How does a small protein cover a strip of greasy side chains while also accommodating the charged and polar groups around it? That is the problem posed by this site on an ArsR/SmtB family transcription factor from Bacillaceae, where helices rich in leucine, isoleucine and valine lie beside lysine, arginine and glutamate. None of these binders has been made or tested, and all structures and binding effects are computed.

The target sequence: MNVSEVALLIRSKSRTQILTYLLDGKAYPTSELAYVAKIKPKTATYHLSKMKEEGILSIEKHGKHSYYRLSNSEISQILELLLAITPQEKDMPFRQPSQSSELSCARTCYDHLAGKLGVAITNSLLNKRYLMKKDMYFHITKTGQTFFTEFGIDVNEIKQKKRIFSKACLDWTEREHHLAGSLGNALLEKLLQLNWIQRVPKSRAIKVTPSGKKELEQIFSIDITQN

The starting binder, a 79-residue minibinder: SLKELLLKFAEQVAPHASPEQARKFREFAENGEEKFKKYGFDPEKVAEVVESFMELKDPKNQFIAMAMLMGLLELAEAQ

Predicted complex (target, then binder):
Amino acid sequence: MNVSEVALLIRSKSRTQILTYLLDGKAYPTSELAYVAKIKPKTATYHLSKMKEEGILSIEKHGKHSYYRLSNSEISQILELLLAITPQEKDMPFRQPSQSSELSCARTCYDHLAGKLGVAITNSLLNKRYLMKKDMYFHITKTGQTFFTEFGIDVNEIKQKKRIFSKACLDWTEREHHLAGSLGNALLEKLLQLNWIQRVPKSRAIKVTPSGKKELEQIFSIDITQN
Amino acid sequence: SLKELLLKFAEQVAPHASPEQARKFREFAENGEEKFKKYGFDPEKVAEVVESFMELKDPKNQFIAMAMLMGLLELAEAQ
């Protein structure tokens, strides 16, 4: 792997436009990615091939057409975190896309909940004093442990895992923190188990079910109707 | 501090890099905090991101993260 080639990916306007378009986790054909980046298909094929060789993209075949996606969730996380720290200066090619309302509403970030929903739930847990933020970490309070246990999350079990128990993760669309670590993952899985949220197939987007909207609004004292 | 985290990250990635790549990472780490501040980045948020990159499970992705972070700073310098 060549450090100069990977570093140059961020400097190319066409490559950054392709990468940010792929953040929804879907696979797209070469023709669409070329259109998004405002380049010829042959040029797009070159860029996509290089990014595949570097391990950034993976390819899927659908008939005669090649579709590309980000190769794994860690690559998605890297790109999102870089976007989250990028200054809002107009001349930077690598910047937050002008739109992406479905993805900003609710999505997965690696293995935990992100977007407006993820941030709103995290803020609710802080406001209710179930969690307290210290630096980059969330610490669970006594009332928080009771809440999560009654919610069906075995807090003592997940504290015994090697993984970081609870971490603040900077959300690139909201520019606030969402809950990550073992607790963040447990929360995501529980909400899926309850069918309050659902994954969108082959995407990082998360849908809130009608029952989930009601329950989430009630339990976390949040408003989901605006999204 | 951000400088200490960048140096630590560069050392963590070095076993998976060529000697030339490791030198570039170390040089970036030694000078990066001042440059991030100069070009409008929030050093506390950059530090949070660096810590997250150091926790990536795949060493190949740690390498990619370091290289892209360098590229982001270089892009900001070129504006």

The binder lays helices 3 and 4 across the site, while helix 2 reaches the target's N-terminus. Each design mutates the binder and is compared with the parent sequence, the best one so far.

What does L56Y + G71V do?

Prediction: Computed binding stays about level. In the loop after helix 3, tyrosine keeps leucine's contacts with target E74 and I78 and adds a hydrogen bond to Q77. On helix 4, valine rests against target A7, I10 and R11, which glycine hardly reached. The extra contact brings no net benefit.

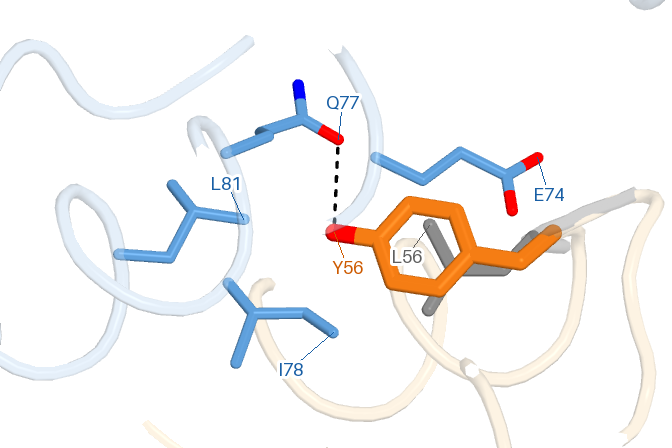
L56Y beside target E74, Q77, I78 and L81, with the old side chain in gray, the new one in orange and the target's residues in blue. Only one of the repeated predictions is pictured each time, with dashes for its possible hydrogen bonds; the description keeps to bonds found in a majority of the models.

How does F63H + A65V fare on helix 4?

Prediction: The design is inferior by the score. Histidine keeps phenylalanine's contact with target M1 but loses V3. Valine meets target I78 as alanine did, while binder I64 loses target I75. A more polar ring or a crowding, branched valine could be responsible.

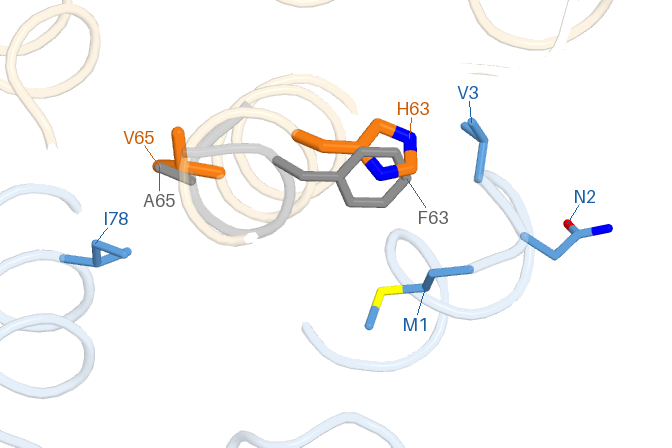
F63H and A65V with target M1, V3 and I78.

What about F25M + K60R?

Prediction: The pair is predicted to be harmless. Methionine on helix 2 gives up phenylalanine's packing against target V3, and arginine on helix 4 leaves target M1 and only grazes E54. Neither original contact appears essential.

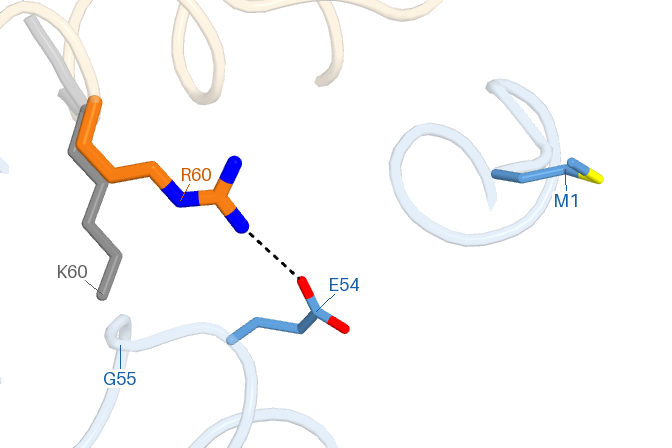
K60R near target M1, E54 and G55.

Does Q21H + E51K matter?

Prediction: The score hardly moves. Histidine on helix 2 still touches target V3 but loses glutamine's hydrogen bond to the M1 backbone. On helix 3, lysine lies against target M136 as glutamate did, suggesting that this contact cares little about charge.

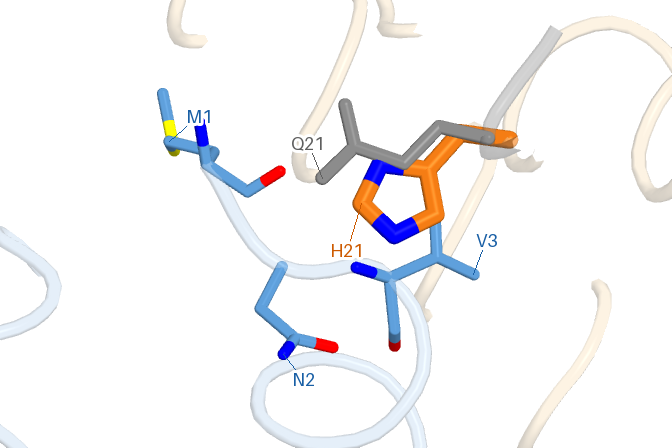
Q21H with target M1, N2 and V3.

What follows from E51Q + K57A?

Prediction: Computed binding is essentially unchanged. Glutamine stays on target M136 and gains a hydrogen bond to Y137. In the loop, alanine loses lysine's bond to target Y110 but retains the one to E74, which uses the binder's backbone and needs no particular side chain.

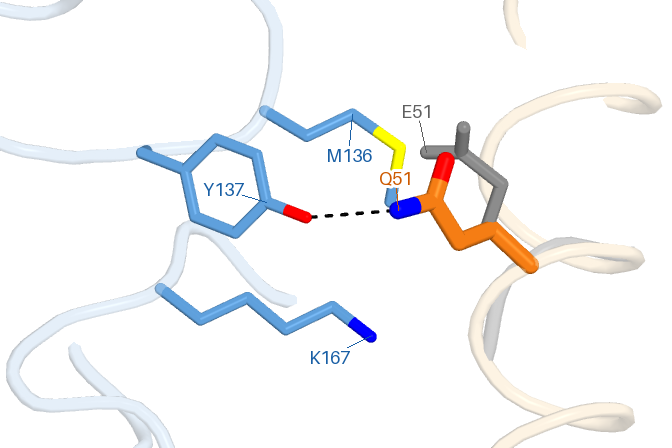
E51Q with target M136, Y137 and K167.

What is the effect of Q21N + M68L?

Prediction: Computed binding goes up, and this becomes the parent sequence. Asparagine preserves glutamine's hydrogen bond to the target M1 backbone and its contact with V3, which binder K24 now also touches. On helix 4, leucine keeps methionine's contacts with target I10 and L82 and trades L79 for V6. A less flexible, branched side chain may suit this greasy patch, though neither mutation is tried alone.

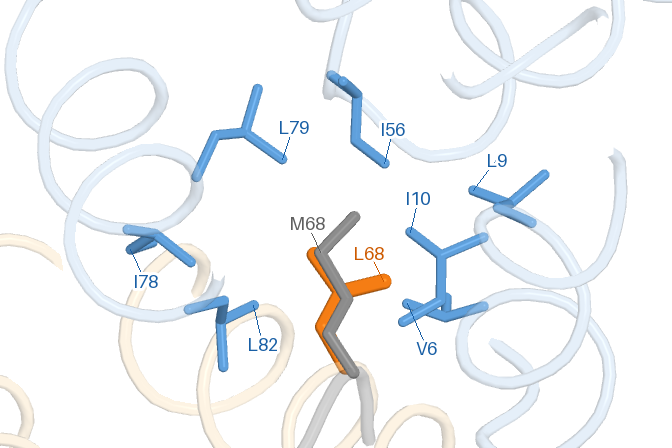
M68L among target V6, I10, L79 and L82.

And E48D + L75E?

Prediction: This design is superior by the score, so both mutations join the parent sequence. On helix 3, the shorter aspartate stays on target M136 but lets go of H177. On helix 4, glutamate retains leucine's packing against target R11, M92 and P93 and adds a salt bridge to R11. Pairing that charge while keeping the packing is a plausible source of the gain, but the aspartate may contribute too.

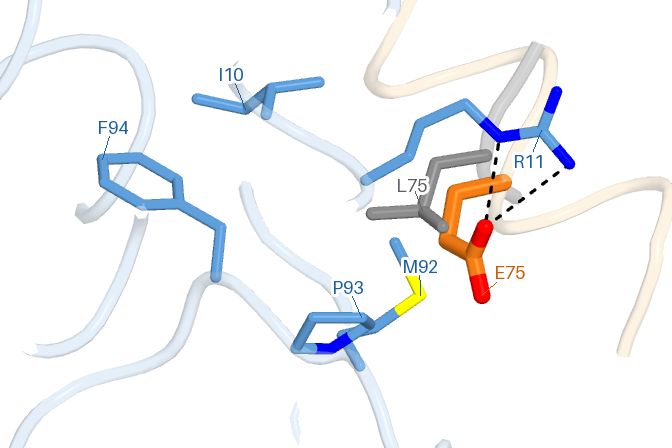
L75E with target R11, M92 and P93.

How does L69K + Q79S compare?

Prediction: The pair is predicted to be harmful. Leucine on helix 4 sat against target L82, which lysine scarcely reaches. At the binder's C-terminus, serine loses glutamine's hydrogen bond to the target D91 backbone. Either loss could matter, as could placing a charge beside a hydrophobic surface.

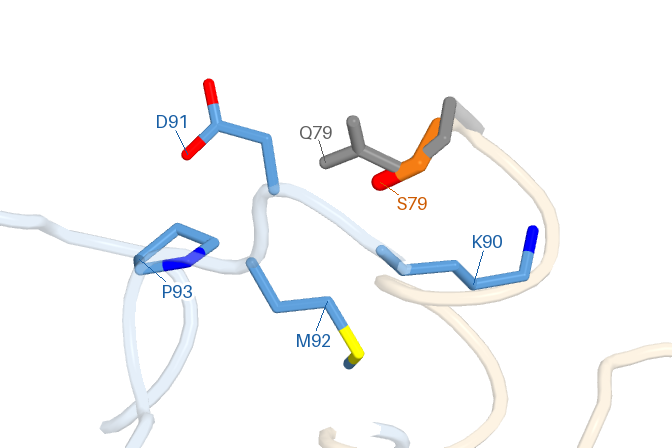
Q79S near target K90, D91, M92 and P93.

What happens with K24L + F25M on helix 2?

Prediction: There is little change in computed binding. Both new side chains touch target V3, as the old ones did. Leucine cannot make lysine's hydrogen bond to target S4, while binder N21 gains one to the V3 backbone. This edge of the interface seems accommodating.

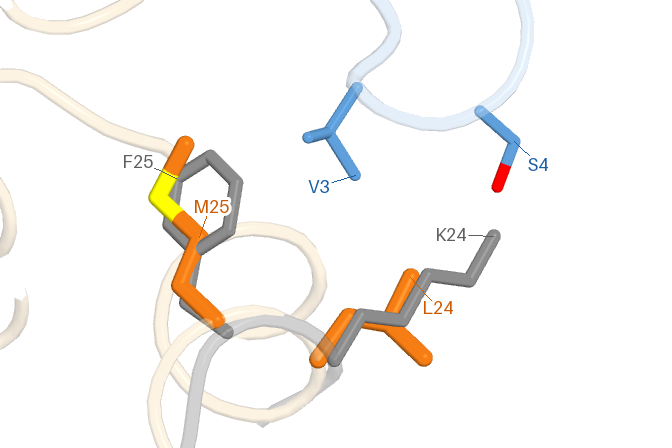
K24L and F25M beside target V3 and S4.

Where does F41M + L69Y land?

Prediction: Computed binding goes down. In the loop before helix 3, methionine keeps phenylalanine's contact with target P87 but loses I85. Tyrosine touches target I85 as well as leucine's partner L82, yet binder L72 loses target L82 and F94. The larger ring may disturb its neighbor's packing. Both replacements of L69 accompany a decline, though each has a partner mutation that could be responsible.

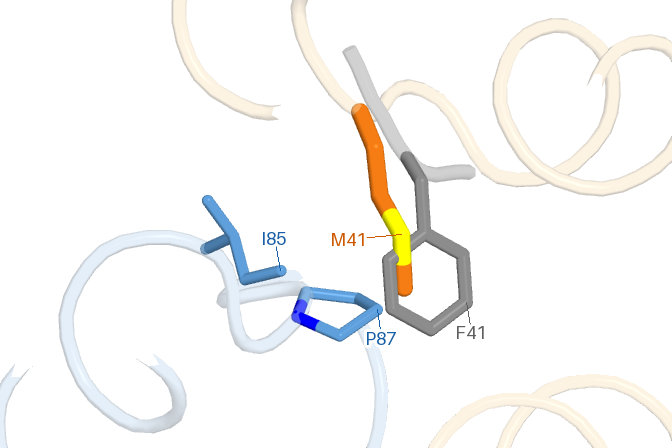
F41M with target I85 and P87.

What comes of K24H + A67S?

Prediction: The design roughly ties with the parent sequence. Histidine makes no lasting contact, giving up lysine's hold on target V3 and S4. On helix 4, serine keeps alanine's contact with target V6 but not V3. A small polar group appears acceptable there.

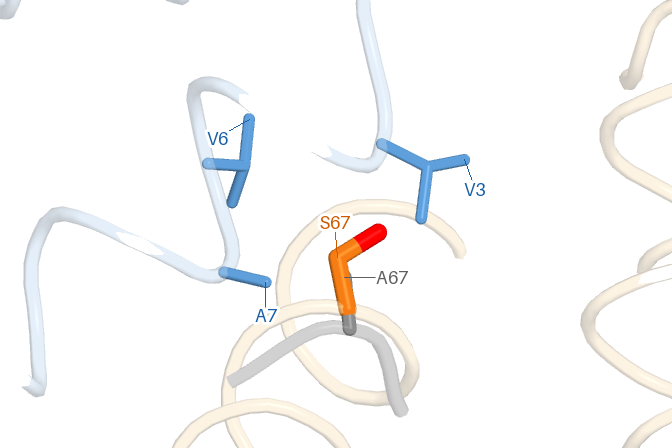
A67S with target V3, V6 and A7.

What does F63V + E74W change?

Prediction: By the score, very little. Valine holds target M1 and loses V3, while tryptophan on helix 4 touches target A7 in place of glutamate's partner R11. Since histidine at binder position 63 also lost V3, that loss alone is unlikely to explain the decline with F63H + A65V.

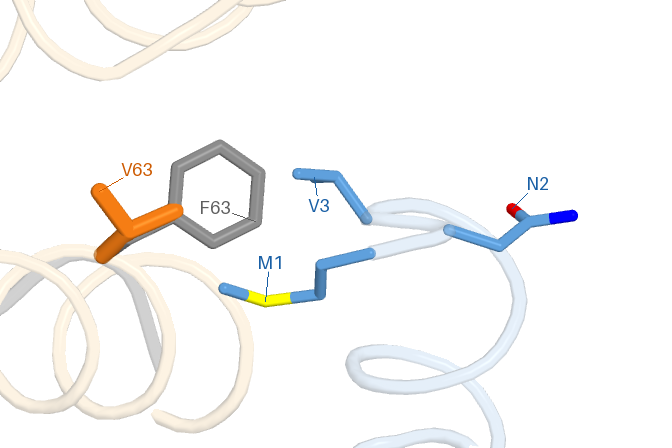
F63V with target M1, N2 and V3.

How do the charges of S52E + L56K play out?

Prediction: They are predicted to be harmless. Glutamate on helix 3 settles against target L81, which serine only brushed. Lysine keeps leucine's contacts with target E74 and I78 and hydrogen-bonds to Q77, as tyrosine did. Binder position 56 seems to accept varied side chains long enough to reach these partners.

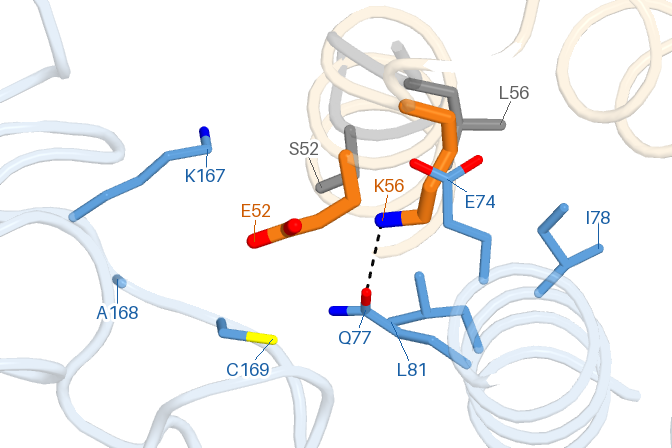
L56K and S52E near target E74, Q77, I78, L81 and K167.

What about K57E + N61D?

Prediction: Computed binding holds roughly steady. Glutamate loses lysine's hydrogen bonds to target E74 and Y110. Aspartate on helix 4 loses asparagine's bonds to target N72 and E74, and binder D58 lets go of E74 too. Two new acids near a target glutamate might be expected to hurt, and the contacts do not explain this tolerance.

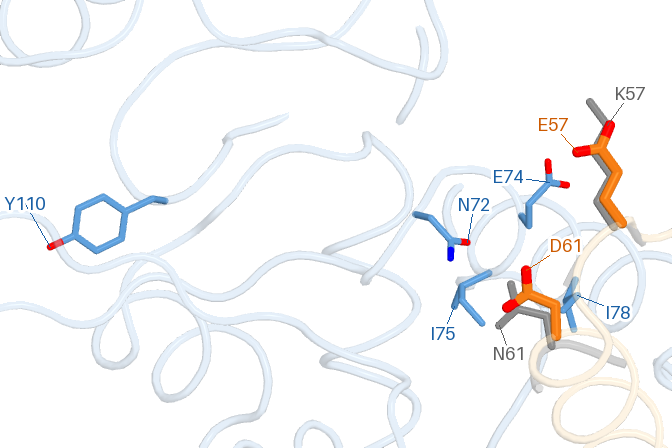
N61D and K57E with target N72, E74 and Y110.

Does K45R + V49A on helix 3 make a difference?

Prediction: The score is about the same. Arginine rests on target L170, which lysine only skimmed, but comes close to the like charge of R175. Alanine gives up most of valine's packing against target L81 and I85. Gains and losses may offset each other, or both may be small.

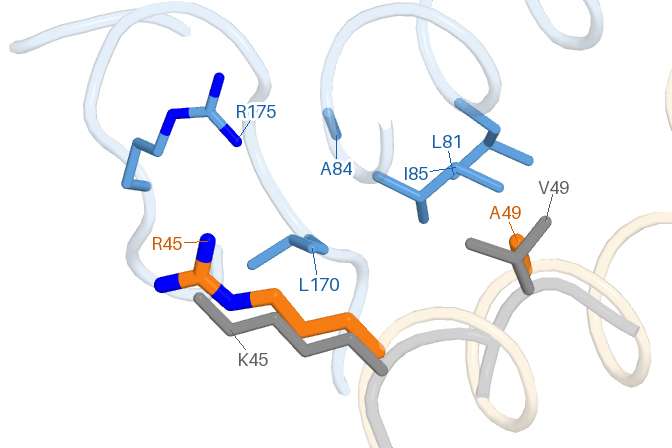
K45R and V49A with target L81, I85, L170 and R175.

What is the result of A67Y + A76V on helix 4?

Prediction: Computed binding falls sharply. Tyrosine keeps alanine's contacts with target V3 and V6 and adds A7 and a hydrogen bond to the V3 backbone, but binder K24 and F25 lose their hold on the target's N-terminus. Valine keeps target K90 and loses M92. With serine tolerated at binder position 67, the large ring may be wedging helix 2 away, although the valine could share the blame.

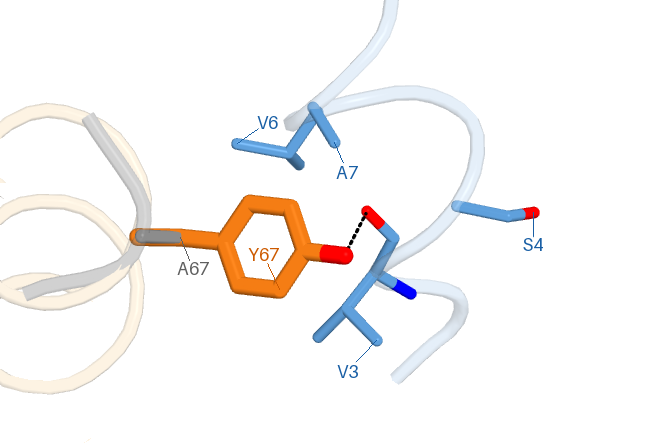
A67Y with target V3, S4, V6 and A7.

The best design overall carries Q21N + E48D + M68L + L75E, and its modelled interface is a confident one.

Its sequence: SLKELLLKFAEQVAPHASPENARKFREFAENGEEKFKKYGFDPEKVADVVESFMELKDPKNQFIAMALLMGLLEEAEAQ

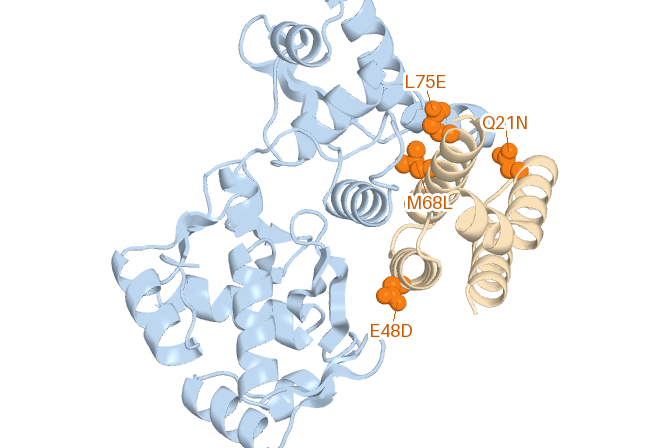
The final complex, with the target in pale blue, the binder in pale orange and the side chains that differ from the start as orange spheres.

What does this target want? The predictions favor a hydrophobic center. Binder L68, L69 and L72 gather around target L82, with L68 and L72 also covering I10, while F41, F53 and I64 extend the packing to target I85, I78 and I75. F53, I64 and L72 are never mutated, so their importance is inferred from contacts alone.

At the rim, the favored design has a glutamate at binder position 75 to pair with target R11, an asparagine at 21 bonded to the M1 backbone, an aspartate at 48 against M136 and a glutamine at 79 bonded to the D91 backbone. Binder positions 24, 25, 51, 56 and 57 tolerate variety, and extra hydrogen bonds from 51 or 56 bring no clear predicted gain.

Because the mutations come in pairs, the cautions are provisional. The predictions favor keeping binder positions 65, 67 and 76 small, avoiding lysine or tyrosine at 69, and above all avoiding added bulk at 67 and 76 together.